# Fitting a helical minibinder to the loops of PorC

A leucine sits in a surface loop of pyruvate synthase subunit PorC, offering a binder a hydrophobic knob to fold around. A 64-residue minibinder was varied against this site, with each round compared with the baseline, the best design up to that point. All structures and outcomes here reflect a prediction model's reading of the interface, and none was measured in a laboratory.

Target sequence: MIEIRFHGRGGQGAVTAAEILAKAAFEDGKYSQAFPFFGVERRGAPVMAFTRIDTKPIEIRYQVYNPNHVIVLDDGLLDVIDVFSGLKDDGEVIINTKNEDVTKKDGVYAIDATGIALDNLGLPIVNTVMLGSFAKKSGEVTLDSIIKVIKETFSGKVGEKNAKAAKIAYDTI

Starting binder: MTEKERELYEMSKAFADELKELAKKKGPTTANVKQLMFFAPNANEEQLKQVLKIMEDYKEELEQ

A model of the two together, with the target as the first chain:
């Protein structure tokens, strides 16, 4: 079983990203689930979302305490929460940041997903972009399935631009 | 939030309601509008203008 924790702020689409990831895992022939942190949600406040992926049906429904992967949508969260909390010893973390100093820790990767989003979407909407990076580093889902689910989720040019930005992130990380 | 930012945000909310109704008539999902409106409350003036521009482009797609 592979467990993924998303860290974001309210409005950054952490739950949407967790859902897209779960659907992509299903497109790849795996079992999956996605859910938000079950607590008080406030706009702009730190929020979490979770994805589980397995080759067999998933029977557990409780929160992820010991993730294999962490995806951080907003590097400002590094100053206010411990994004490494409960991370497994071989766990990997992908952070949306320009600050390469984070990569001094083994298994921690940086990508300027905000820059990619601005160049391709015109707005700093990074949740789909970060999934491209996750596909590359984790190998848990294919880029093709991520792109397919993005285009099924978002229609027309918005879908095409989100998929392109995710591919760029995949190729860049 | 500045007075200009509030004005642009309220325009975005009204435009989002229009786009949701248009999308229902065409049969597509409302996810394009949802993505923008999740972001919009945190947006500055320049970003809200970009939200409205993307909404205009999407309206043109729906009307084709």
């Amino acid at each position: 079983m592979i467990e993924i924790r998303f860290h974001g702020r309210g409005g950054q689409g952490a739950v949407t990203a967790a859902e897209i990831l779960a659907k992509a895992a299903f497109e790849d022939g795996k079992y999956s689930q996605a859910f938000p942190f079950f607590g008080v949600e406030r706009r702009g406040a730190p929020v979490m979302a979770f994805t589980r992926i397995d080759t067999k049906p998933i029977e557990i429904r409780y929160q992820v305490y010991n993730p294999n992967h962490v995806i951080v949508l907003d590097d400002g969260l590094l100053d206010v929460i411990d994004v490494f909390s409960g991370l497994k010893d071989d766990g990997e973390v992908i952070i949306n940041t320009k600050n390469e100093d984070v990569t001094k820790k083994d298994g921690v990767y940086a990508i300027d997903a905000t820059g990619i989003a601005l160049d391709n979407l015109g707005l700093p909407i990074v949740n789909t972009v970060m999934l491209g990076s996750f596909a590359k580093k984790s190998g848990e889902v294919t880029l093709d399935s991520i792109i397919k689910v993005i285009k099924e989720t978002f229609s027309g040019k918005v879908g095409e631009k989100n998929a392109k930005a995710a591919k760029i992130a995949y190729d860049t990380i | 939030m500045t007075e200009k930012e509030r004005e642009l945000y309220e325009m975005s909310k009204a435009f989002a309601d229009e786009l949701k109704e248009l999308a229902k008539k065409k049969g597509p999902t409302t996810a394009n509008v949802k993505q923008l409106m999740f972001f919009a409350p945190n947006a500055n003036e320049e970003q809200l203008k970009q939200v409205l521009k993307i909404m205009e482009d999407y309206k043109e797609e729906l009307e084709q």

At the start, the binder's helix 3 lay against that leucine, target L123. Helix 2 ran from the target's T153–V158 stretch, past I125, toward a glycine-rich loop around G11.

## Helix 3 and the leucine loop

Round 1 made the replacement V51→R in helix 3, where the valine rested on target L123. Given this change, the variant was expected to far surpass the starting design in binding, and it became the baseline. The arginine still touched L123, plausibly through its hydrocarbon stem. Elsewhere, binder Q35 gained a hydrogen bond to target N127, binder Y9 took over from P41 against target R43, and binder Q35 and F39 left target I125. The gain may have come from this wider resettling, since the local contact did not explain it.

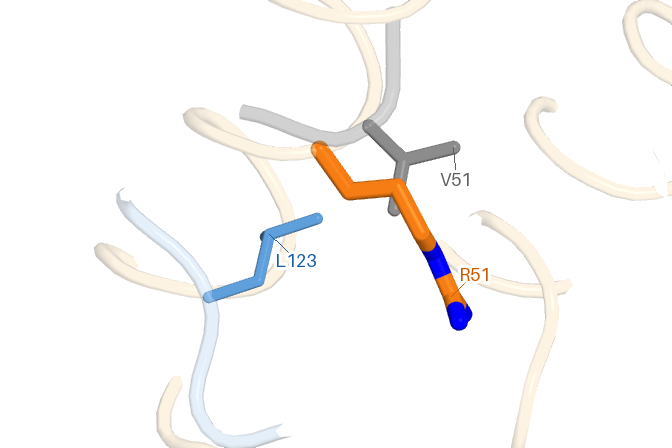
V51→R beside target L123, with the old side chain in gray, the new one in orange and the target in blue. Here and below, any dashes link polar atoms that lie close in one sampled model; the text counts only contacts that most of the models share.

## Helix 2 across the middle of the site

Round 2 combined K34→M and F38→Y. The lysine only grazed target T16, while the phenylalanine lay against G11, Q12, G13, T16 and I125. Introduced into the baseline, the pair produced a large loss in predicted binding. The variant could not be placed reliably, and this round alone could not divide the blame.

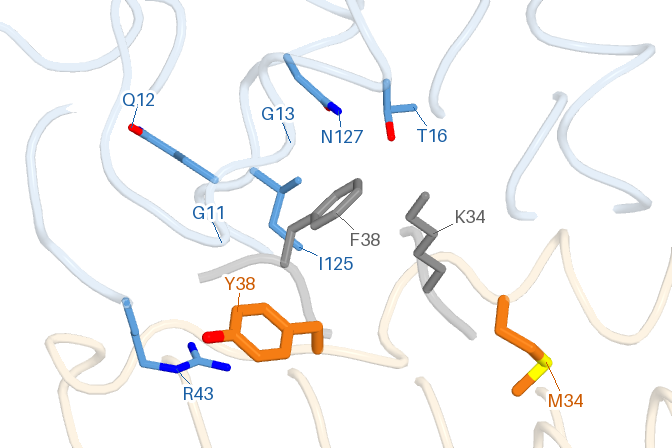
K34→M and F38→Y, overlaid on the baseline pose near target G11–G13, T16 and I125.

Round 3 tried L36→K, at a leucine that touched target V158. With the lysine in place, modelled binding declined sharply. No dependable pose emerged, but putting a charge against a nonpolar valine was a likely cost.

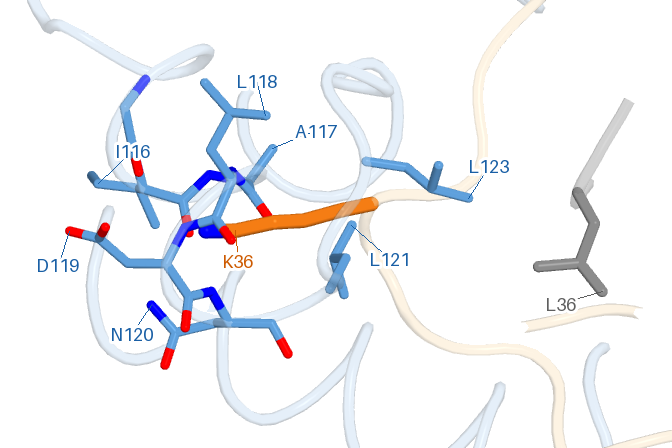
L36→K, overlaid on the baseline pose with target G115–L121 and L123.

Round 4 evaluated F38→L, at the ring beside the target's glycine-rich loop, with Q47→I, at a helix 3 glutamine touching target L118 and P124. This binder was predicted to bind much more weakly than the baseline. Its position was uncertain, and either replacement could have been responsible.

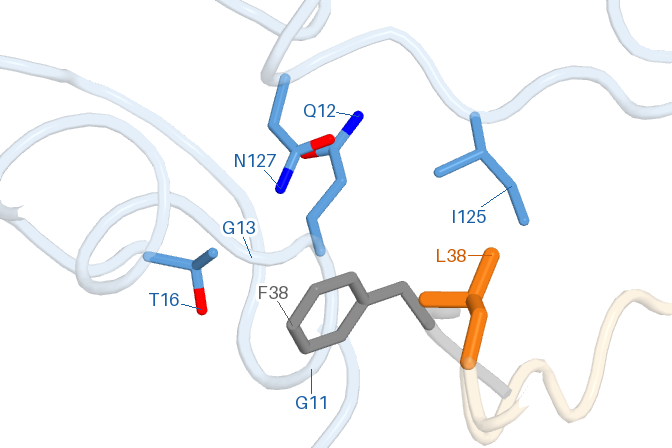
F38→L, overlaid on the baseline pose near target G11–G13, T16 and I125.

Round 5 introduced A40→M where the alanine met target P124. The variant was expected to fall far short of the baseline in binding. The binder adopted a different pose, with the methionine against target R61, suggesting that the original arrangement had no room for a long side chain.

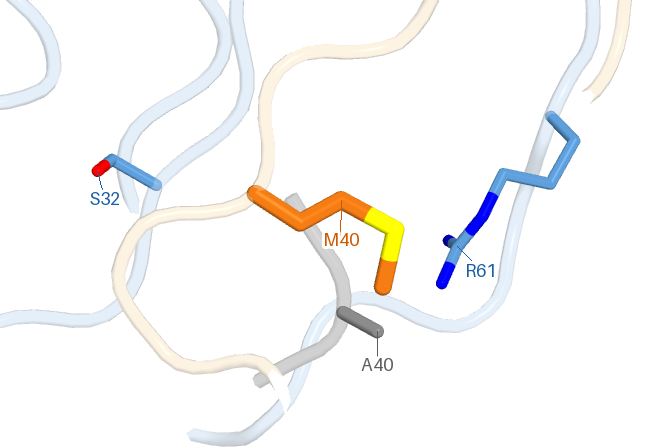
A40→M near target S32 and R61, with the baseline binder laid onto the variant's pose.

Round 6 applied F38→Y alone, adding a hydroxyl to the ring that lay on target G11–G13, T16 and I125. It produced a large loss in computed binding. The tyrosine kept most of those contacts and hydrogen-bonded to T16, but binder Q35 lost its bond to target N127 and binder L36 left target V158. Accommodating the hydroxyl apparently cost more than the new bond repaid, which could also account for round 2.

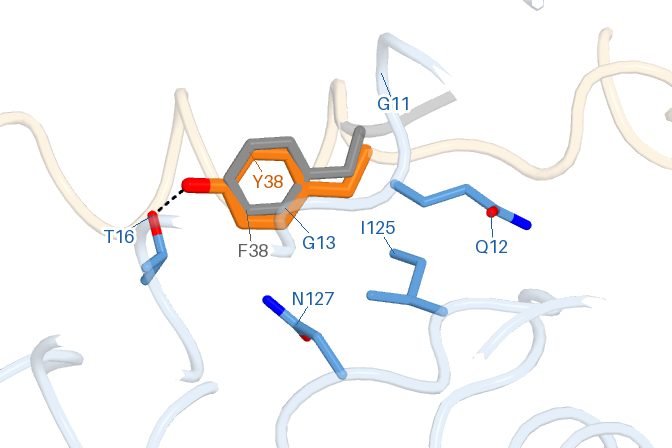
F38→Y among target G11–G13, T16, I125 and N127.

## The start of helix 2 and target S155

Round 7 made N32→Y. The asparagine hydrogen-bonded to both the backbone and side chain of target S155 while nestling against F154 and V158. When tyrosine took its place, predicted binding declined steeply. No trustworthy pose remained, probably because a bulky ring could not reproduce the short amide's bonding geometry.

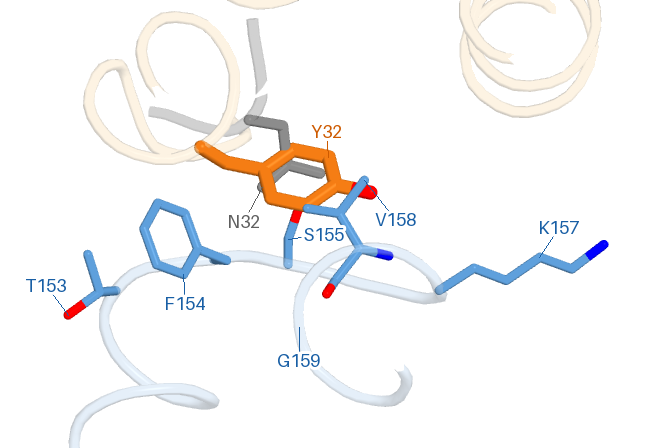
N32→Y, overlaid on the baseline pose near target F154, S155 and V158.

Round 8 evaluated N32→F at the same partner of target S155. This binder was modelled as binding far more weakly than the baseline, with no settled placement. Phenylalanine's side chain offers bulk without hydrogen bonds, so both aromatic results pointed to a need for something compact and polar.

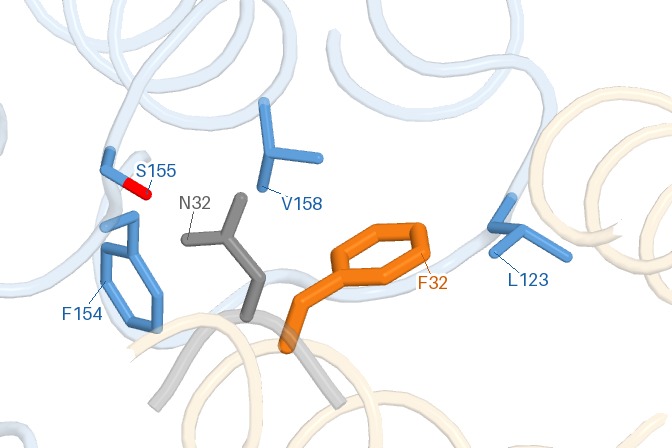
N32→F with target L123, F154, S155 and V158.

Round 9 joined N32→F to F38→E, altering the contacts with target S155 and the glycine-rich loop together. The variant was expected to trail the baseline in binding by a wide margin, and its pose was unresolved. Because N32→F was so damaging alone, this revealed little about the glutamate.

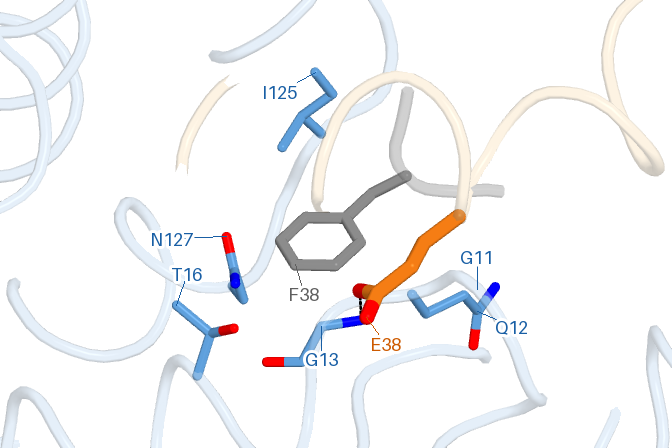
F38→E with target G11–G13, T16, I125 and N127.

## The glycine-rich loop and its surroundings

Round 10 tested F39→G. In the baseline, this phenylalanine touched target G11, R43 and G44, and its backbone hydrogen-bonded to that of G11. The replacement produced a heavy loss in predicted binding and left no reliable pose. Glycine removed the packing surface and may also have loosened helix 2.

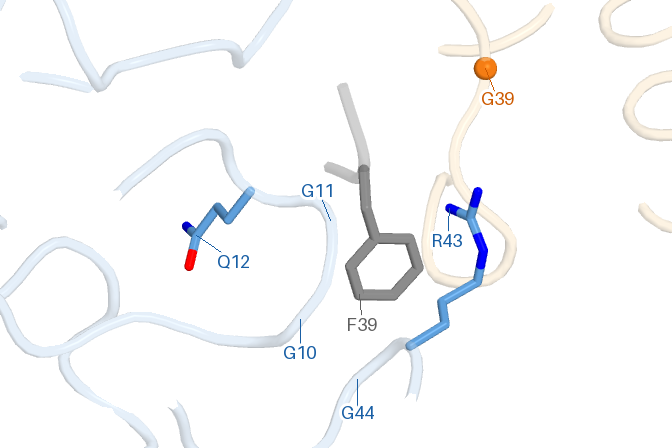
F39→G, overlaid on the baseline pose near target G11, R43 and G44.

Round 11 paired T29→V, at a binder loop residue that brushed target T153, with Q47→W, at the glutamine on target L118 and P124. When both were introduced, computed binding fell greatly. The complex was too uncertain to interpret. Crowding by tryptophan was plausible, but neither replacement was tested alone.

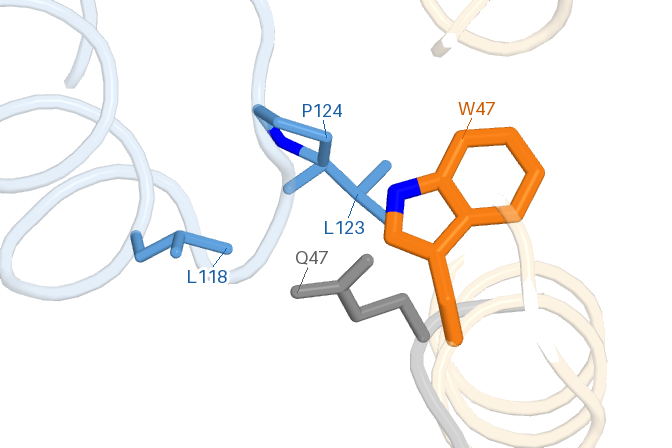
Q47→W beside target L118, L123 and P124.

Round 12 evaluated F38→S, removing the ring from target G11–G13, T16 and I125. This binder was predicted to bind more weakly than the baseline. The serine made a backbone-to-backbone hydrogen bond with target Q12, while binder Q35 lost its bond to target N127. Lost ring packing probably contributed, although the penalty was milder than with tyrosine.

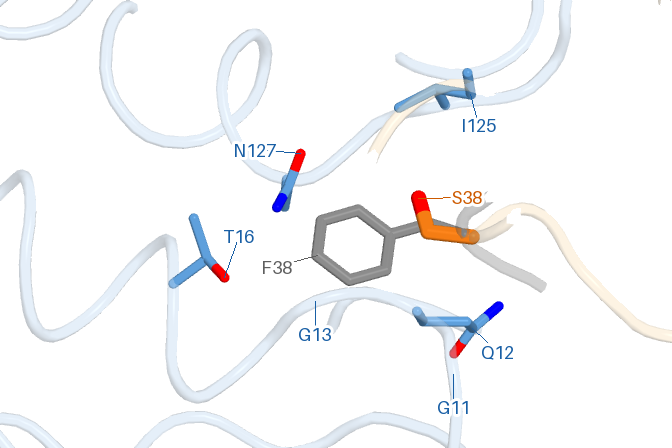
F38→S with target G11, Q12, G13 and T16.

Round 13 made Q35→V, at a glutamine that hydrogen-bonded to target N127 and N162 and leaned on F154. Given the valine, binding was expected to fall far below the baseline's. No clear pose was found. A short, branched, nonpolar side chain presumably could neither reach nor satisfy those asparagines.

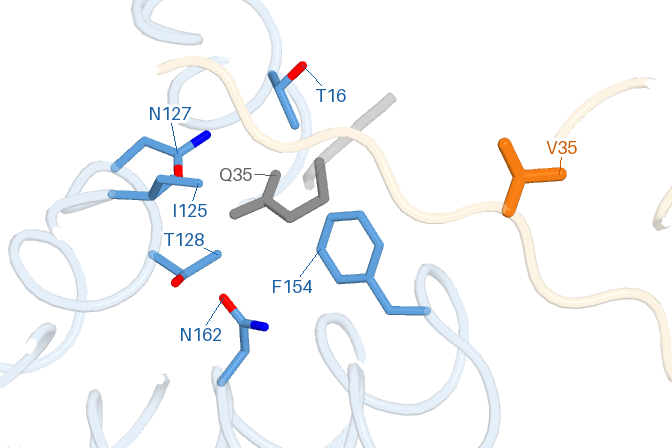
Q35→V, overlaid on the baseline pose near target N127, F154 and N162.

Round 14 tried F38→N, again at the ring covering the target's glycine-rich loop, T16 and I125. It produced a loss in modelled binding. The asparagine touched only G11, and the bond from binder Q35 to target N127 disappeared. As with serine, a small neutral group seemed not to make up for the ring in this baseline.

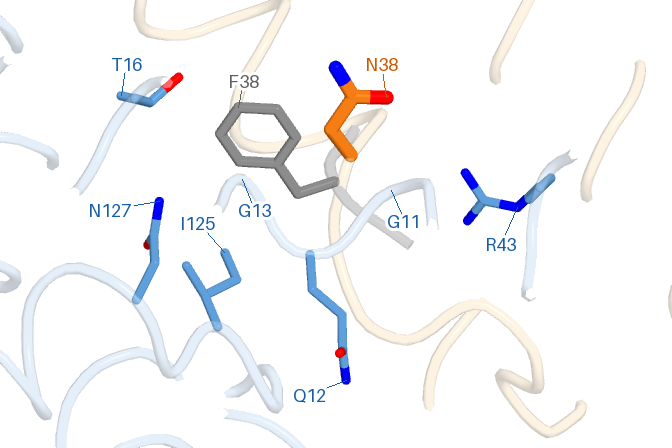
F38→N with target G11–G13, R43 and N127.

## The binder's loop and the two helices

Round 15 introduced P28→E in the loop before helix 2, where the proline made only glancing contact with target S155. With this replacement, predicted binding improved, and the variant became the baseline, carrying E28 and R51. The glutamate also just skimmed S155, so contacts did not explain the gain. Removing proline's backbone constraint may have helped.

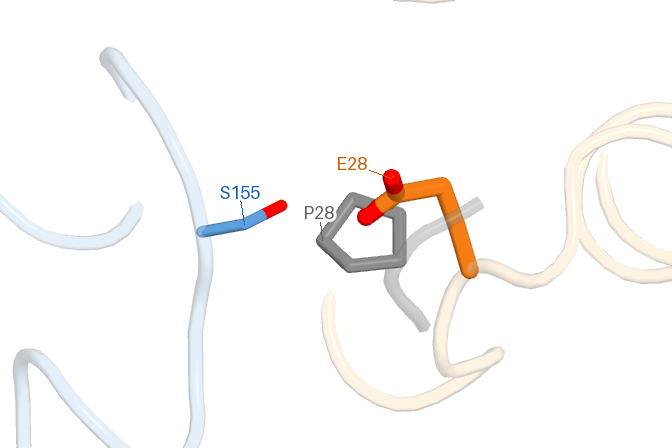
P28→E beside target S155.

Round 16 evaluated F38→D with R51→V. The phenylalanine at this stage touched target Q12, G13 and T16, and the arginine lay on target L123. This binder was predicted to bind more strongly than the baseline, and both replacements were carried forward. The aspartate touched target G11 and the restored valine kept L123. Binder E28 gained a hydrogen bond to target S155, while binder Q35 and F39 returned to target I125, giving up their respective bonds to N127 and G11.

Neither replacement could be credited alone. Since arginine had been strongly favored in round 1, the value of each position probably depended on the rest of the binder and on how helix 2 was seated.

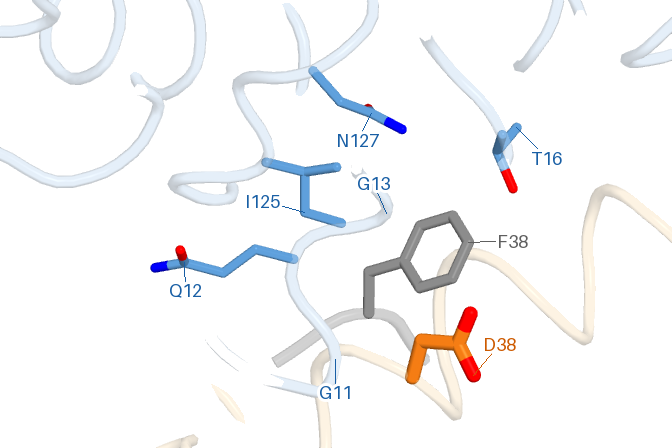
F38→D with target G11–G13, T16 and I125.

## Along target T153 to V158

Round 17 combined A31→D and E61→Y. The alanine sat against target T153 and F154, and the glutamate touched target K157 and hydrogen-bonded to its backbone. The variant was expected to fall far short of the baseline in binding. The aspartate kept alanine's neighbors, while the tyrosine lay on target S155 and G156 without the bond to K157. A charge beside an aromatic ring, the lost bond, or both could have been responsible.

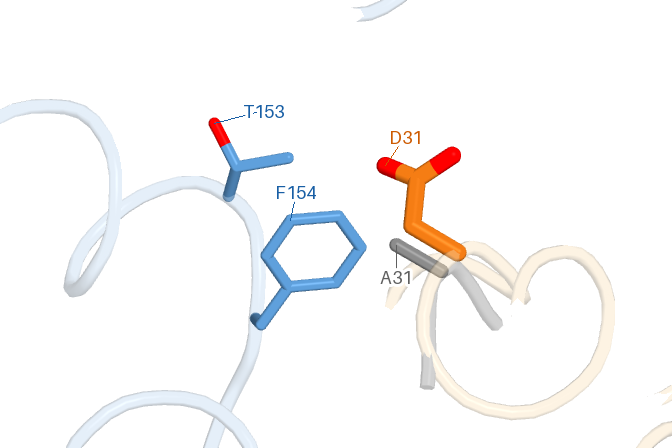
A31→D beside target T153 and F154.

Round 18 reversed a charge with E28→K, where the glutamate hydrogen-bonded to target S155. This produced essentially no net change in predicted binding, and the baseline kept E28. The lysine found no lasting partner and binder N32 lost its bond to the S155 side chain, but binder T29 bonded to the backbone of target T153 and binder Y58 to S155. These exchanges may have cancelled out.

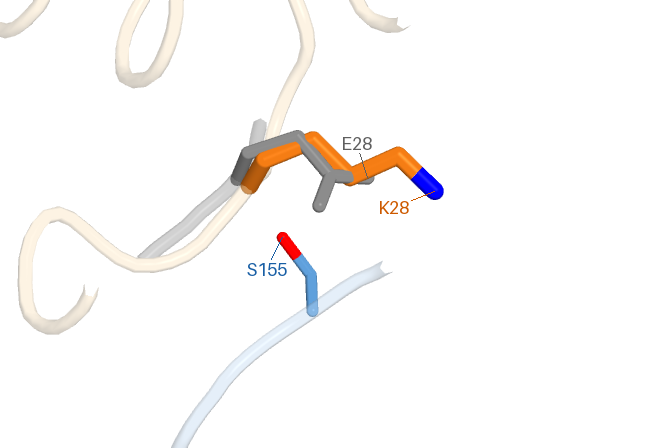
E28→K beside target S155.

Round 19 paired N32→L with Q50→G. The asparagine bonded to target S155 and touched F154 and V158, while the glutamine rested on target G122 and L123. When both entered the baseline, modelled binding declined severely. The leucine retained only V158, the glycine scarcely reached L123, and binder Q35 lost its bond to target N162. The result fitted the earlier losses at position 32, though the glycine may have shared the blame.

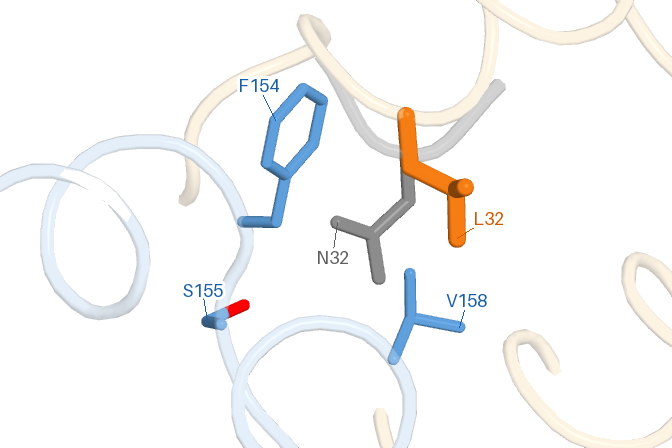
N32→L with target F154, S155 and V158.

## The interface as a whole

The best design came from round 16 and differed from the start only by P28→E and F38→D. Its interface was modelled with confidence, and its predicted binding was far better than the starting binder's.

Final binder: MTEKERELYEMSKAFADELKELAKKKGETTANVKQLMDFAPNANEEQLKQVLKIMEDYKEELEQ

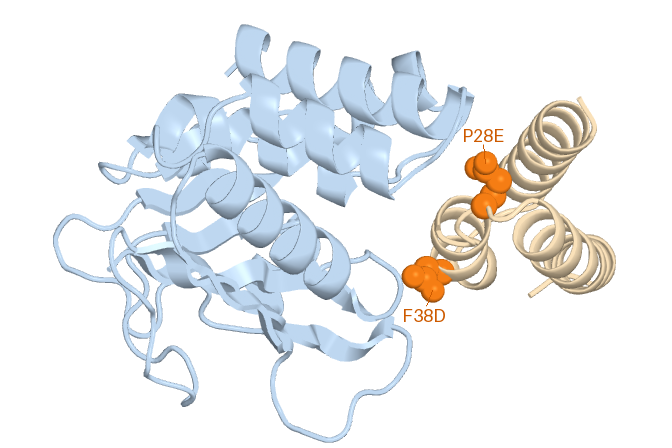
The final complex, with the target in pale blue, the binder in pale orange and side chains that differ from the start as orange spheres.

The predictions favored a binder with two polar anchors on helix 2: a compact asparagine at 32 for target S155, and a longer glutamine at 35 for target N162. Around target L123 they favored close packing from binder F39, Q47, Q50, V51 and I54. A small A31 against target T153 and F154, and E61 reaching the backbone of target K157, completed the interface, though these two were only changed together.

Binder position 28 accepted either charge. Position 38 appeared to depend on context: phenylalanine outranked tyrosine, serine and asparagine alongside R51, whereas aspartate was favored in the company of V51 and E28. The predictions argued against aromatic rings at 32, valine at 35, lysine at 36, tyrosine at 38, glycine at 39 and a long side chain such as methionine at 40.